# Editing a nanobody against the TtdB/fumarate hydratase beta subunit

A tryptophan on a beta strand is the most distinctive residue of this site, with its broad aromatic face amid a mix of nonpolar and charged side chains. The target was the bacterial tartrate dehydratase beta subunit (TtdB)/class I fumarate hydratase beta chain (C-terminal), and the binder was a 120-residue nanobody.

Target: MKTYRFTLPLCPADIAPLHISDKVLLTGCLFTARDVAHKRMVDILKRGEKLPLNLAETTLFYCGPSPARPGNICGAIGPTTSSRMDIYTPLLIQNGLRVMIGKGERSIEVQKAIMDFGAIYFVMPGGISAYLSQHIVSCETFLWQELGPEAIHKLWVQDIPVYVAIK

Starting binder: DVQLVESGGGLVQAGGSLGLSCAASGTTLEPLGMGWYRQAPGKQREMVATSFINRPPNYADSAKGRFTISRDNAKNTVYLQMNSLKPEDTAVYYCNYLIEKNPYRVDNYWGQGTQVTVSS

Folding the sequences together gives this model.
């Protein structure tokens, strides 16, 4: 098993040598999105409008962090079940999304979209929440602050372990 | 472009001390993170110590209580004070800077490395 180390965002040359089950250490920015953020993105795209973020440069993390307590960088954080976003994901991939991180399996439709567009889906190991809290450098709301945990949050992370699940 | 220059490595006897430094040039951006990593022959590069804005320093278990990371933002320089050195600390030590280039992108910069050799 080979361990790769990358800064985000990944480019096609970073993705090309990766195989299912490879371990990757990621450093850079993750953008959280859960159910409501996904629906909002898809609704914007279905209206023919431009998203307020660059999907092609976005590393999407299926997560809804809780609010941080005073003095803490971030609240409780860990991946949510990715398949809840499956109904939205093919359209996002068609519109430039390439790198997704979560937990659990994906529908056949999402798997096909990932393979057809040269995207990649990573999963985090079990019990990652304690590790994440020690490796988050900063956490801030990026878009849609009124959505609270469902907002898109930008997380700076260092050396976060993920495994290639679908490529 | 960003360049990192390490200094302070060398040969020291077990129980001794060394101070490493790493100065960055070619950028006016304050890095969000600085760190020291090491690689012994035949092993993967491992974290030794990191210093990030908004977090206390983080140390590998093997370094806790013996090594101290510090930074001088005015000089864009990161330091590693290594005390109570052991032969197991023998490695090439690399400094690392993390710089946000835009809202989506972090660039990772590495020095060329400095050899630390601890004799018994």
């Amino acid at each position: 098993m080979k361990t790769y180390r990358f800064t985000l965002p990944l480019c096609p040359a970073d993705i090309a040598p990766l195989h299912i089950s490879d371990k990757v250490l990621l450093t850079g920015c993750l953008f959280t999105a859960r159910d409501v953020a996904h629906k909002r993105m898809v609704d914007i795209l279905k209206r023919g409008e431009k998203l307020p973020l660059n999907l092609a440069e976005t590393t999407l993390f299926y997560c809804g962090p809780s609010p941080a307590r005073p003095g803490n960088i971030c609240g409780a954080i860990g991946p949510t079940t990715s398949s809840r976003m499956d109904i939205y994901t093919p359209l996002l991939i068609q519109n430039g999304l390439r790198v997704m991180i979560g937990k659990g399996e994906r529908s056949i439709e999402v798997q096909k979209a990932i393979m057809d567009f040269g995207a990649i889906y990573f999963v985090m190991p079990g019990g990652i929440s304690a590790y994440l809290s020690q490796h988050i450098v900063s956490c801030e709301t990026f878009l849609w602050q009124e959505l609270g945990p469902e907002a898109i949050h930008k997380l700076w992370v260092q050396d976060i372990p993920v495994y290639v699940a679908i490529k | 472009d960003v360049q990192l220059v390490e200094s302070g490595g060398g040969l020291v006897q077990a129980g001794g001390s060394l101070g490493l430094s790493c100065a960055a040039s070619g950028t006016t951006l304050e890095p969000l993170g600085m760190g020291w990593y090491r690689q012994a022959p035949g092993k993967q590069r491992e974290m030794v110590a990191t210093s990030f804005i908004n977090r206390p320093p983080n140390y590998a278990d093997s370094a806790k209580g013996r090594f101290t990371i510090s930074r001088d933002n005015a000089k864009n320089t990161v330091y590693l004070q290594m005390n109570s050195l052991k032969p197991e600390d023998t490695a090439v030590y690399y400094c690392n800077y993390l710089i946000e280039k835009n809202p989506y992108r972090v660039d990772n910069y590495w020095g060329q490395g400095t050899q630390v050799t601890v004799s018994s």

Numbering is sequential along each chain, without an antibody scheme. Every structure and binding change here came from computation, and none was measured. The starting design, the initial running best, could not be placed reliably on the target.

## R55K+L98V

Binder Arg55 (CDR2) and Leu98 (CDR3) had no assignable contacts yet. The binder bearing R55K+L98V was predicted to perform about like the running best. Its placement remained uncertain, and neither edit was kept.

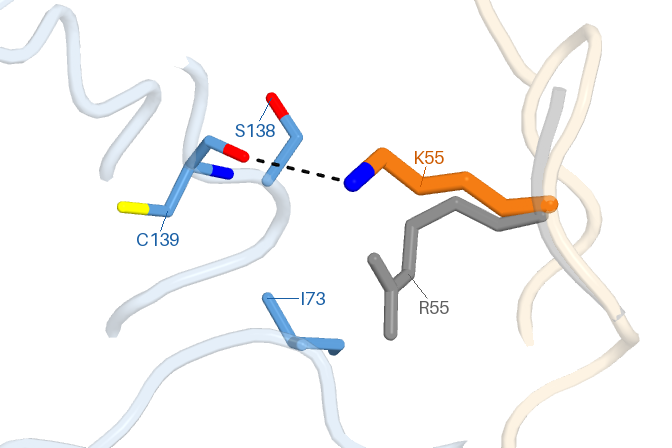
R55K near target Ile73, Ser138 and Cys139, with the old binder laid onto the new pose (old side chain gray, new orange, target blue). Dashes in these pictures mark polar contacts in a single prediction; only those that persist from model to model count as bonds in the text.

## I53F+I99A

These edits enlarged binder Ile53 (CDR2) and trimmed Ile99 (CDR3), whose partners were unknown. The variant's engagement with the target likely remained steady in the model. Neither new residue touched the target consistently, and both were dropped.

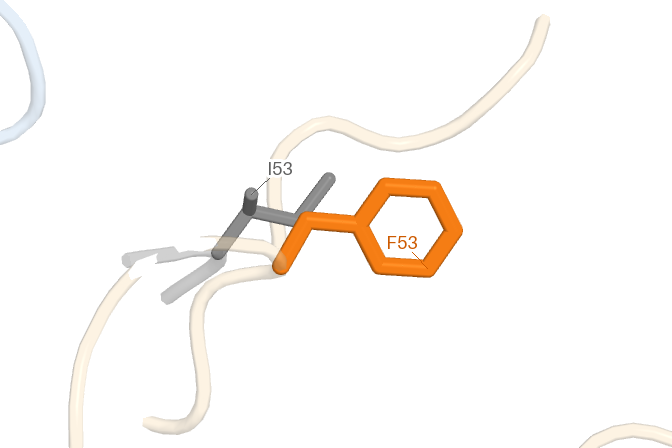
I53F, with no target residue close enough to draw.

## Y104F

This edit removed the hydroxyl from binder Tyr104 in CDR3, whose contacts were unresolved. Its predicted effect was unfavorable for binding. The hydroxyl may have mattered, but no dependable pose showed how.

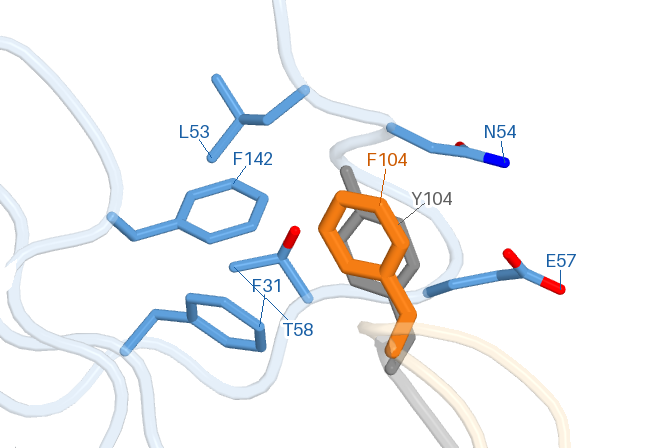
Y104F near target Phe31, Leu53, Asn54, Glu57, Thr58 and Phe142.

## F52Y+Y104S

Binder Phe52 (CDR2) gained a hydroxyl and Tyr104 lost its ring, both from an unsettled pose. According to the prediction, this variant bound worse than the running best. Its own pose was also unreliable, so contacts could not explain the drop.

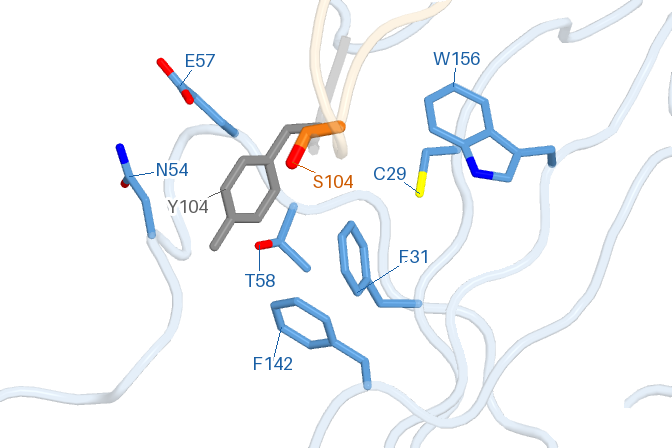
Y104S near target Phe31, Asn54, Glu57, Phe142 and Trp156.

## R55K+N108T

Lysine at binder position 55 came with threonine for Asn108 (CDR3), again with no known contacts to lose. The variant engaged the target about as strongly as the running best in the model. It still docked ambiguously, and the starting design stayed in place.

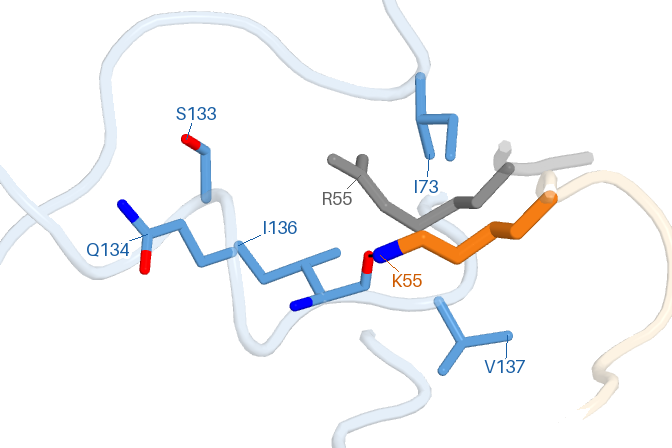
R55K near target Ile73, Ser133, Gln134, Ile136 and Val137.

## G33A

This edit added a methyl group to binder Gly33 in CDR1, which had no defined partner. After G33A, the predicted affinity was higher, and the variant became the running best.

The binder now had an interpretable pose, although Ala33 only grazed target Gln158. Alanine restricts the backbone more than glycine does, so the benefit may have come from steadying the nanobody's binding face.

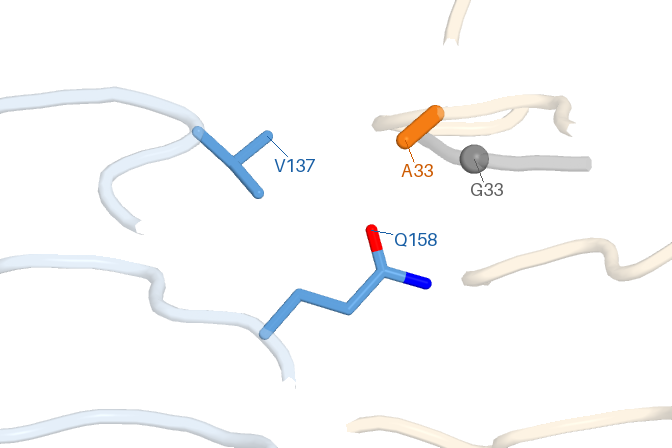
G33A near target Val137 and Gln158.

## L32I+V106P

Binder Leu32 (CDR1) rested against target Trp156, while Val106 (CDR3) touched both Trp156 and Gly28. The binder bearing L32I+V106P underperformed the running best in the prediction and lost its reliable placement. Proline constrains the backbone and lacks an amide hydrogen, which may have disturbed CDR3 beside the tryptophan, but neither edit was tested alone.

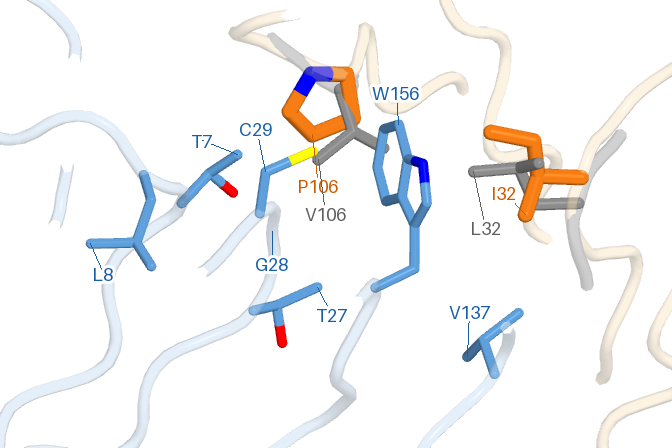
V106P and L32I near target Thr27, Gly28, Val137 and Trp156.

## L32I+P103G

Here the edit to binder Leu32, next to target Trp156, was paired with glycine for Pro103 (CDR3), whose backbone hydrogen-bonded to target Lys154. Modelled engagement stayed about level, so the running best was unchanged.

Ile32 touched target Val137 and Trp156, and Gly103 kept the backbone bond, which needs no particular side chain. The tolerance of Ile32 here pointed toward V106P as the likelier problem in the previous variant.

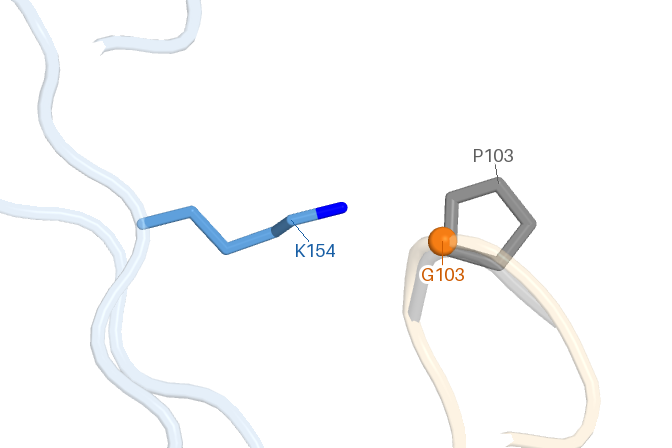
P103G beside target Lys154.

## Y104I+R105K

Binder Tyr104 lay against target Phe31, Asn54 and Glu57 and hydrogen-bonded to the Asn54 backbone. Binder Arg105 touched target Pro9 and formed a salt bridge with Glu57. The pair's computed effect was unfavorable, and the pose became uncertain.

Isoleucine offers neither a ring nor a hydroxyl, and lysine keeps the charge with less reach. Either change could have loosened this patch.

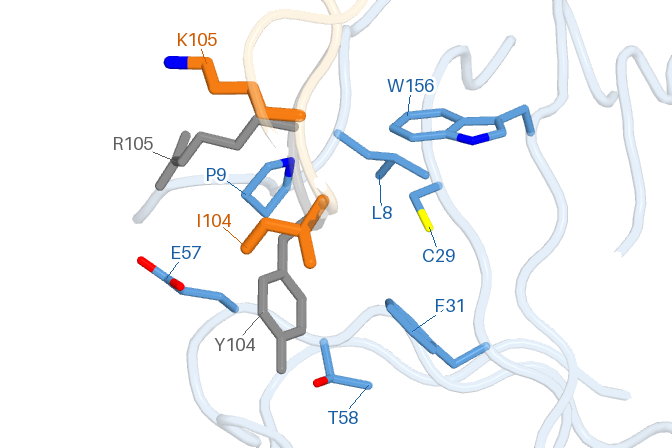
Y104I and R105K near target Pro9, Phe31, Glu57 and Trp156.

## F52Y+P103V

Binder Phe52 sat against target Val137, and Pro103 offered only its backbone bond to target Lys154. According to the prediction, F52Y+P103V bound better than the running best, and both edits were carried forward.

Tyr52 stayed on Val137. Val103 kept the backbone bond and added side-chain contact with target Phe142 and Lys154. A branched nonpolar group suits an aromatic ring and a lysine's hydrocarbon stem, making it a plausible contributor, though the credit belonged to the pair.

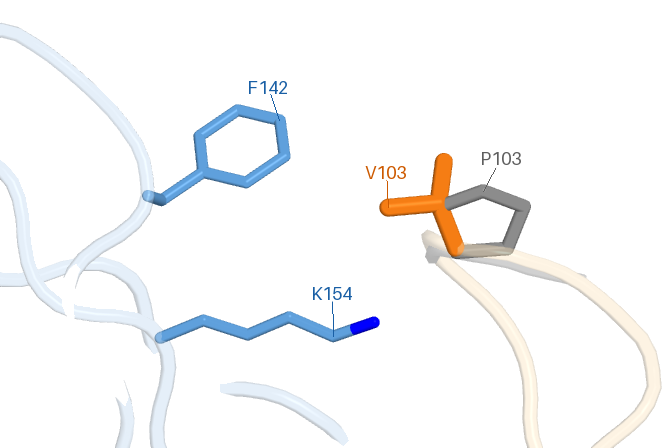
P103V near target Phe142 and Lys154.

## T50I+V103P

Binder Thr50 (CDR2), which brushed target Gln158, became isoleucine, while Val103, against target Phe142 and Lys154, reverted to proline. This variant engaged the target far less strongly than the running best in the model.

Ile50 still only brushed Gln158. Pro103 retained the Phe142 contact and backbone bond but no longer nestled against Lys154. Binder Tyr104 gained target Leu53, yet hydrogen bonds from binder Tyr37 to target Asp159 and from binder Arg45 to target Arg5 (a backbone bond) vanished, as did the Arg105 salt bridge. Such scattered losses suggested that the whole binder had shifted.

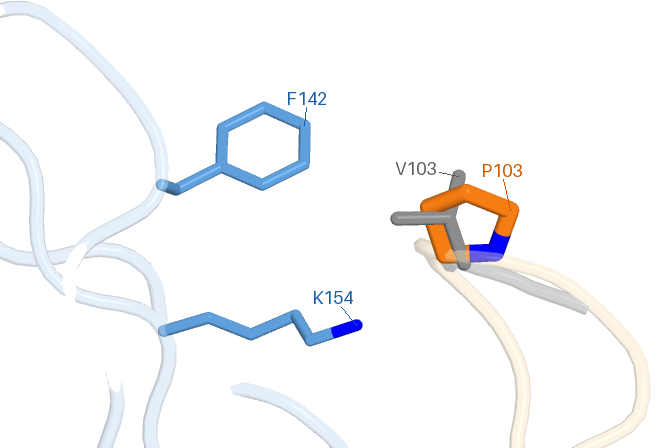
V103P near target Phe142 and Lys154.

## R55F

Binder Arg55 leaned on target Ile73 and hydrogen-bonded to the backbones of Ser133 and Ile136. After R55F, the predicted affinity was far lower.

Phe55 touched target Asn72 and Ile73 but could not donate those bonds, and binder Tyr37 lost its bond to target Asp159. The backbone carbonyls here probably need a long hydrogen-bond donor. Lysine is one, though its earlier neutral showings came in paired edits on a poorly placed binder.

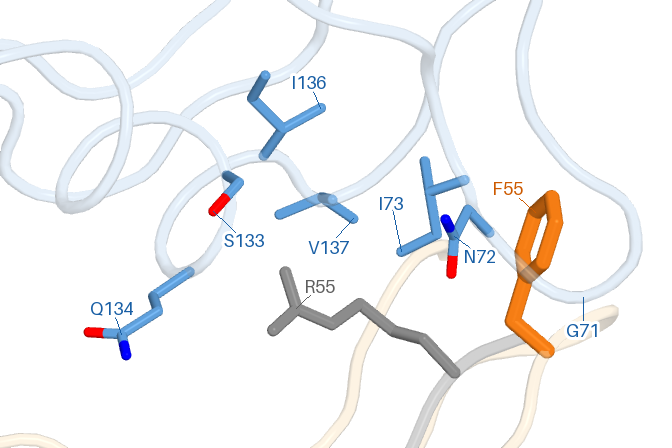
R55F near target Asn72, Ile73, Ser133 and Ile136.

## L29E+D107G

Neither binder Leu29 (CDR1) nor Asp107 (CDR3) had a lasting contact with the target. The binder bearing L29E+D107G was predicted to outperform the running best, and it took over that role.

The new residues made no consistent contacts either. However, binder Asn108 gained a hydrogen bond to target Thr7, while Val103 lost its backbone bond to target Lys154. Glycine may have let CDR3 settle differently, but the edits were not separated.

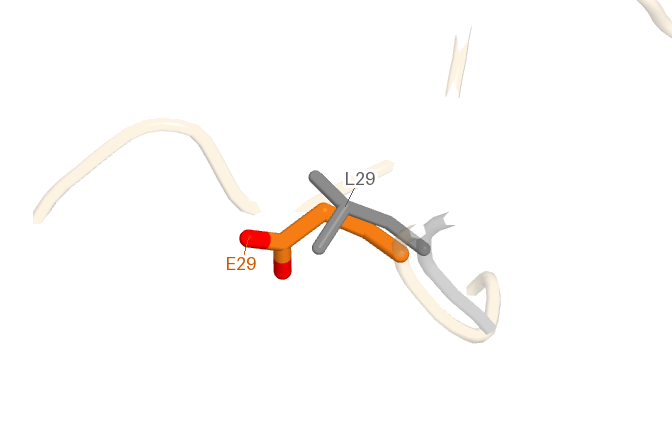
L29E, with no target residue near enough to show.

## R105M+V106N

Binder Arg105 touched target Pro9 and paired with Glu57, and Val106 rested on target Trp156. This variant's modelled engagement faded sharply.

Met105 kept the Pro9 contact but, being uncharged, lost the salt bridge. Asn106 touched target Gly28 and Trp156 and hydrogen-bonded to the Cys29 backbone, and binder Val103 regained its bond to Lys154. These gains apparently could not offset the lost charge pair, the polar group beside the tryptophan, or both.

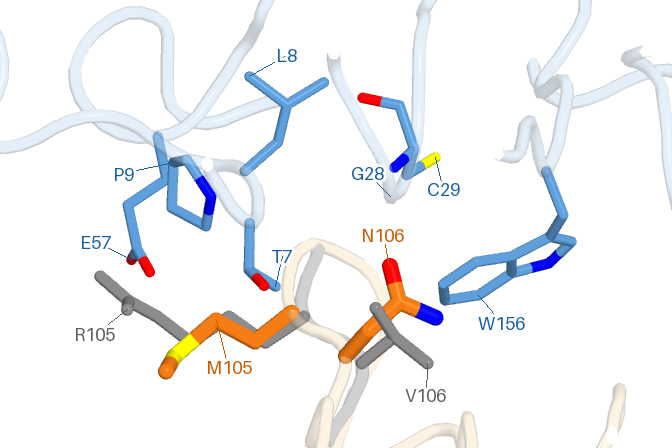
V106N and R105M near target Pro9, Gly28, Cys29, Glu57 and Trp156.

## R55W+N58S

Binder Arg55 still touched target Ile73 and held the Ser133 and Ile136 backbones, while Asn58 (CDR2) just reached target Gln134. The predicted effect of R55W+N58S was strongly unfavorable.

Trp55 kept only the Ile73 contact, Ser58 had no regular partner, and binder Val106 picked up target Thr27. The resemblance to R55F implicated the missing arginine bonds, although N58S may have contributed.

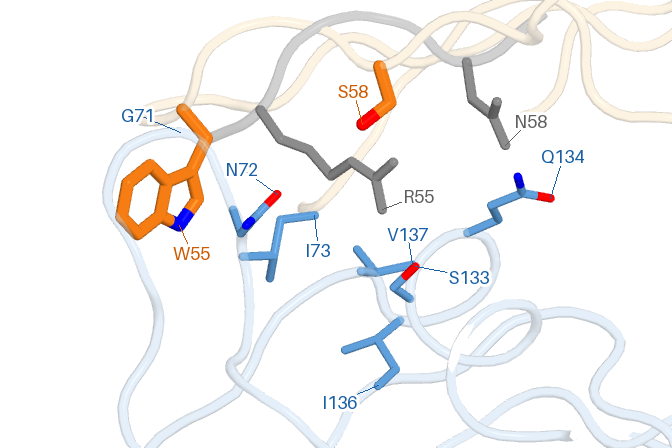
R55W and N58S near target Ile73, Ser133, Gln134 and Ile136.

## L98E+Y104L

Binder Leu98 sat on target Thr27. Tyr104 lay among target Phe31, Leu53, Asn54 and Glu57, bonded to the Asn54 backbone. According to the prediction, this variant bound far worse than the running best, and it could no longer be placed reliably.

Glutamate brought charge to a nonpolar contact, and leucine removed the tyrosine's ring and hydroxyl. Both were plausible costs.

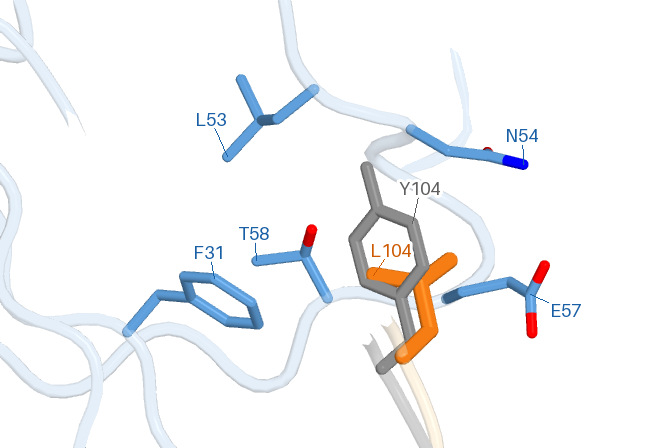
Y104L, laid onto the earlier design's pose, near target Phe31, Leu53, Asn54, Glu57 and Thr58.

## The overall best design

The best design carried L29E+G33A+F52Y+P103V+D107G. Its predicted binding was far better than the start's, with moderate confidence in the interface.

Final binder: DVQLVESGGGLVQAGGSLGLSCAASGTTEEPLAMGWYRQAPGKQREMVATSYINRPPNYADSAKGRFTISRDNAKNTVYLQMNSLKPEDTAVYYCNYLIEKNVYRVGNYWGQGTQVTVSS

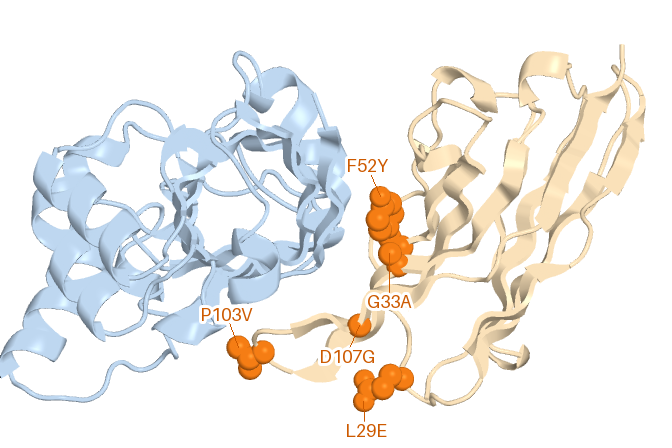
The final complex, with the target pale blue, the binder pale orange and side chains that differ from the start as orange spheres.

## What this target wants from a binder

The predictions favored nonpolar side chains around target Trp156, supplied by binder Leu32 (isoleucine seemed tolerable) and Val106. Binder Glu100 also touched that ring and formed a salt bridge with target Lys154. Further packing came from binder Tyr52 on target Val137, Leu98 on Thr27 and Val103 on Phe142. Alanine was preferred to glycine at binder position 33.

On the polar side, the models favored binder Arg55 for the target backbone at Ser133 and Ile136, Arg105 for target Glu57, and Tyr104 for the patch around target Phe31 and Asn54. Every variant replacing that tyrosine fared worse, even with phenylalanine alone. Binder Tyr37 also hydrogen-bonded to target Gln158 and Asp159, Asn96 to Gln158, and Asn108 to Thr7, though their importance was not tested.

The predictions argued against aromatics at binder position 55 and against replacing Tyr104. More tentatively, since these edits came in pairs, they disfavored replacing Arg105, proline or asparagine at 106, glutamate at 98, and isoleucine at 50 combined with proline at 103.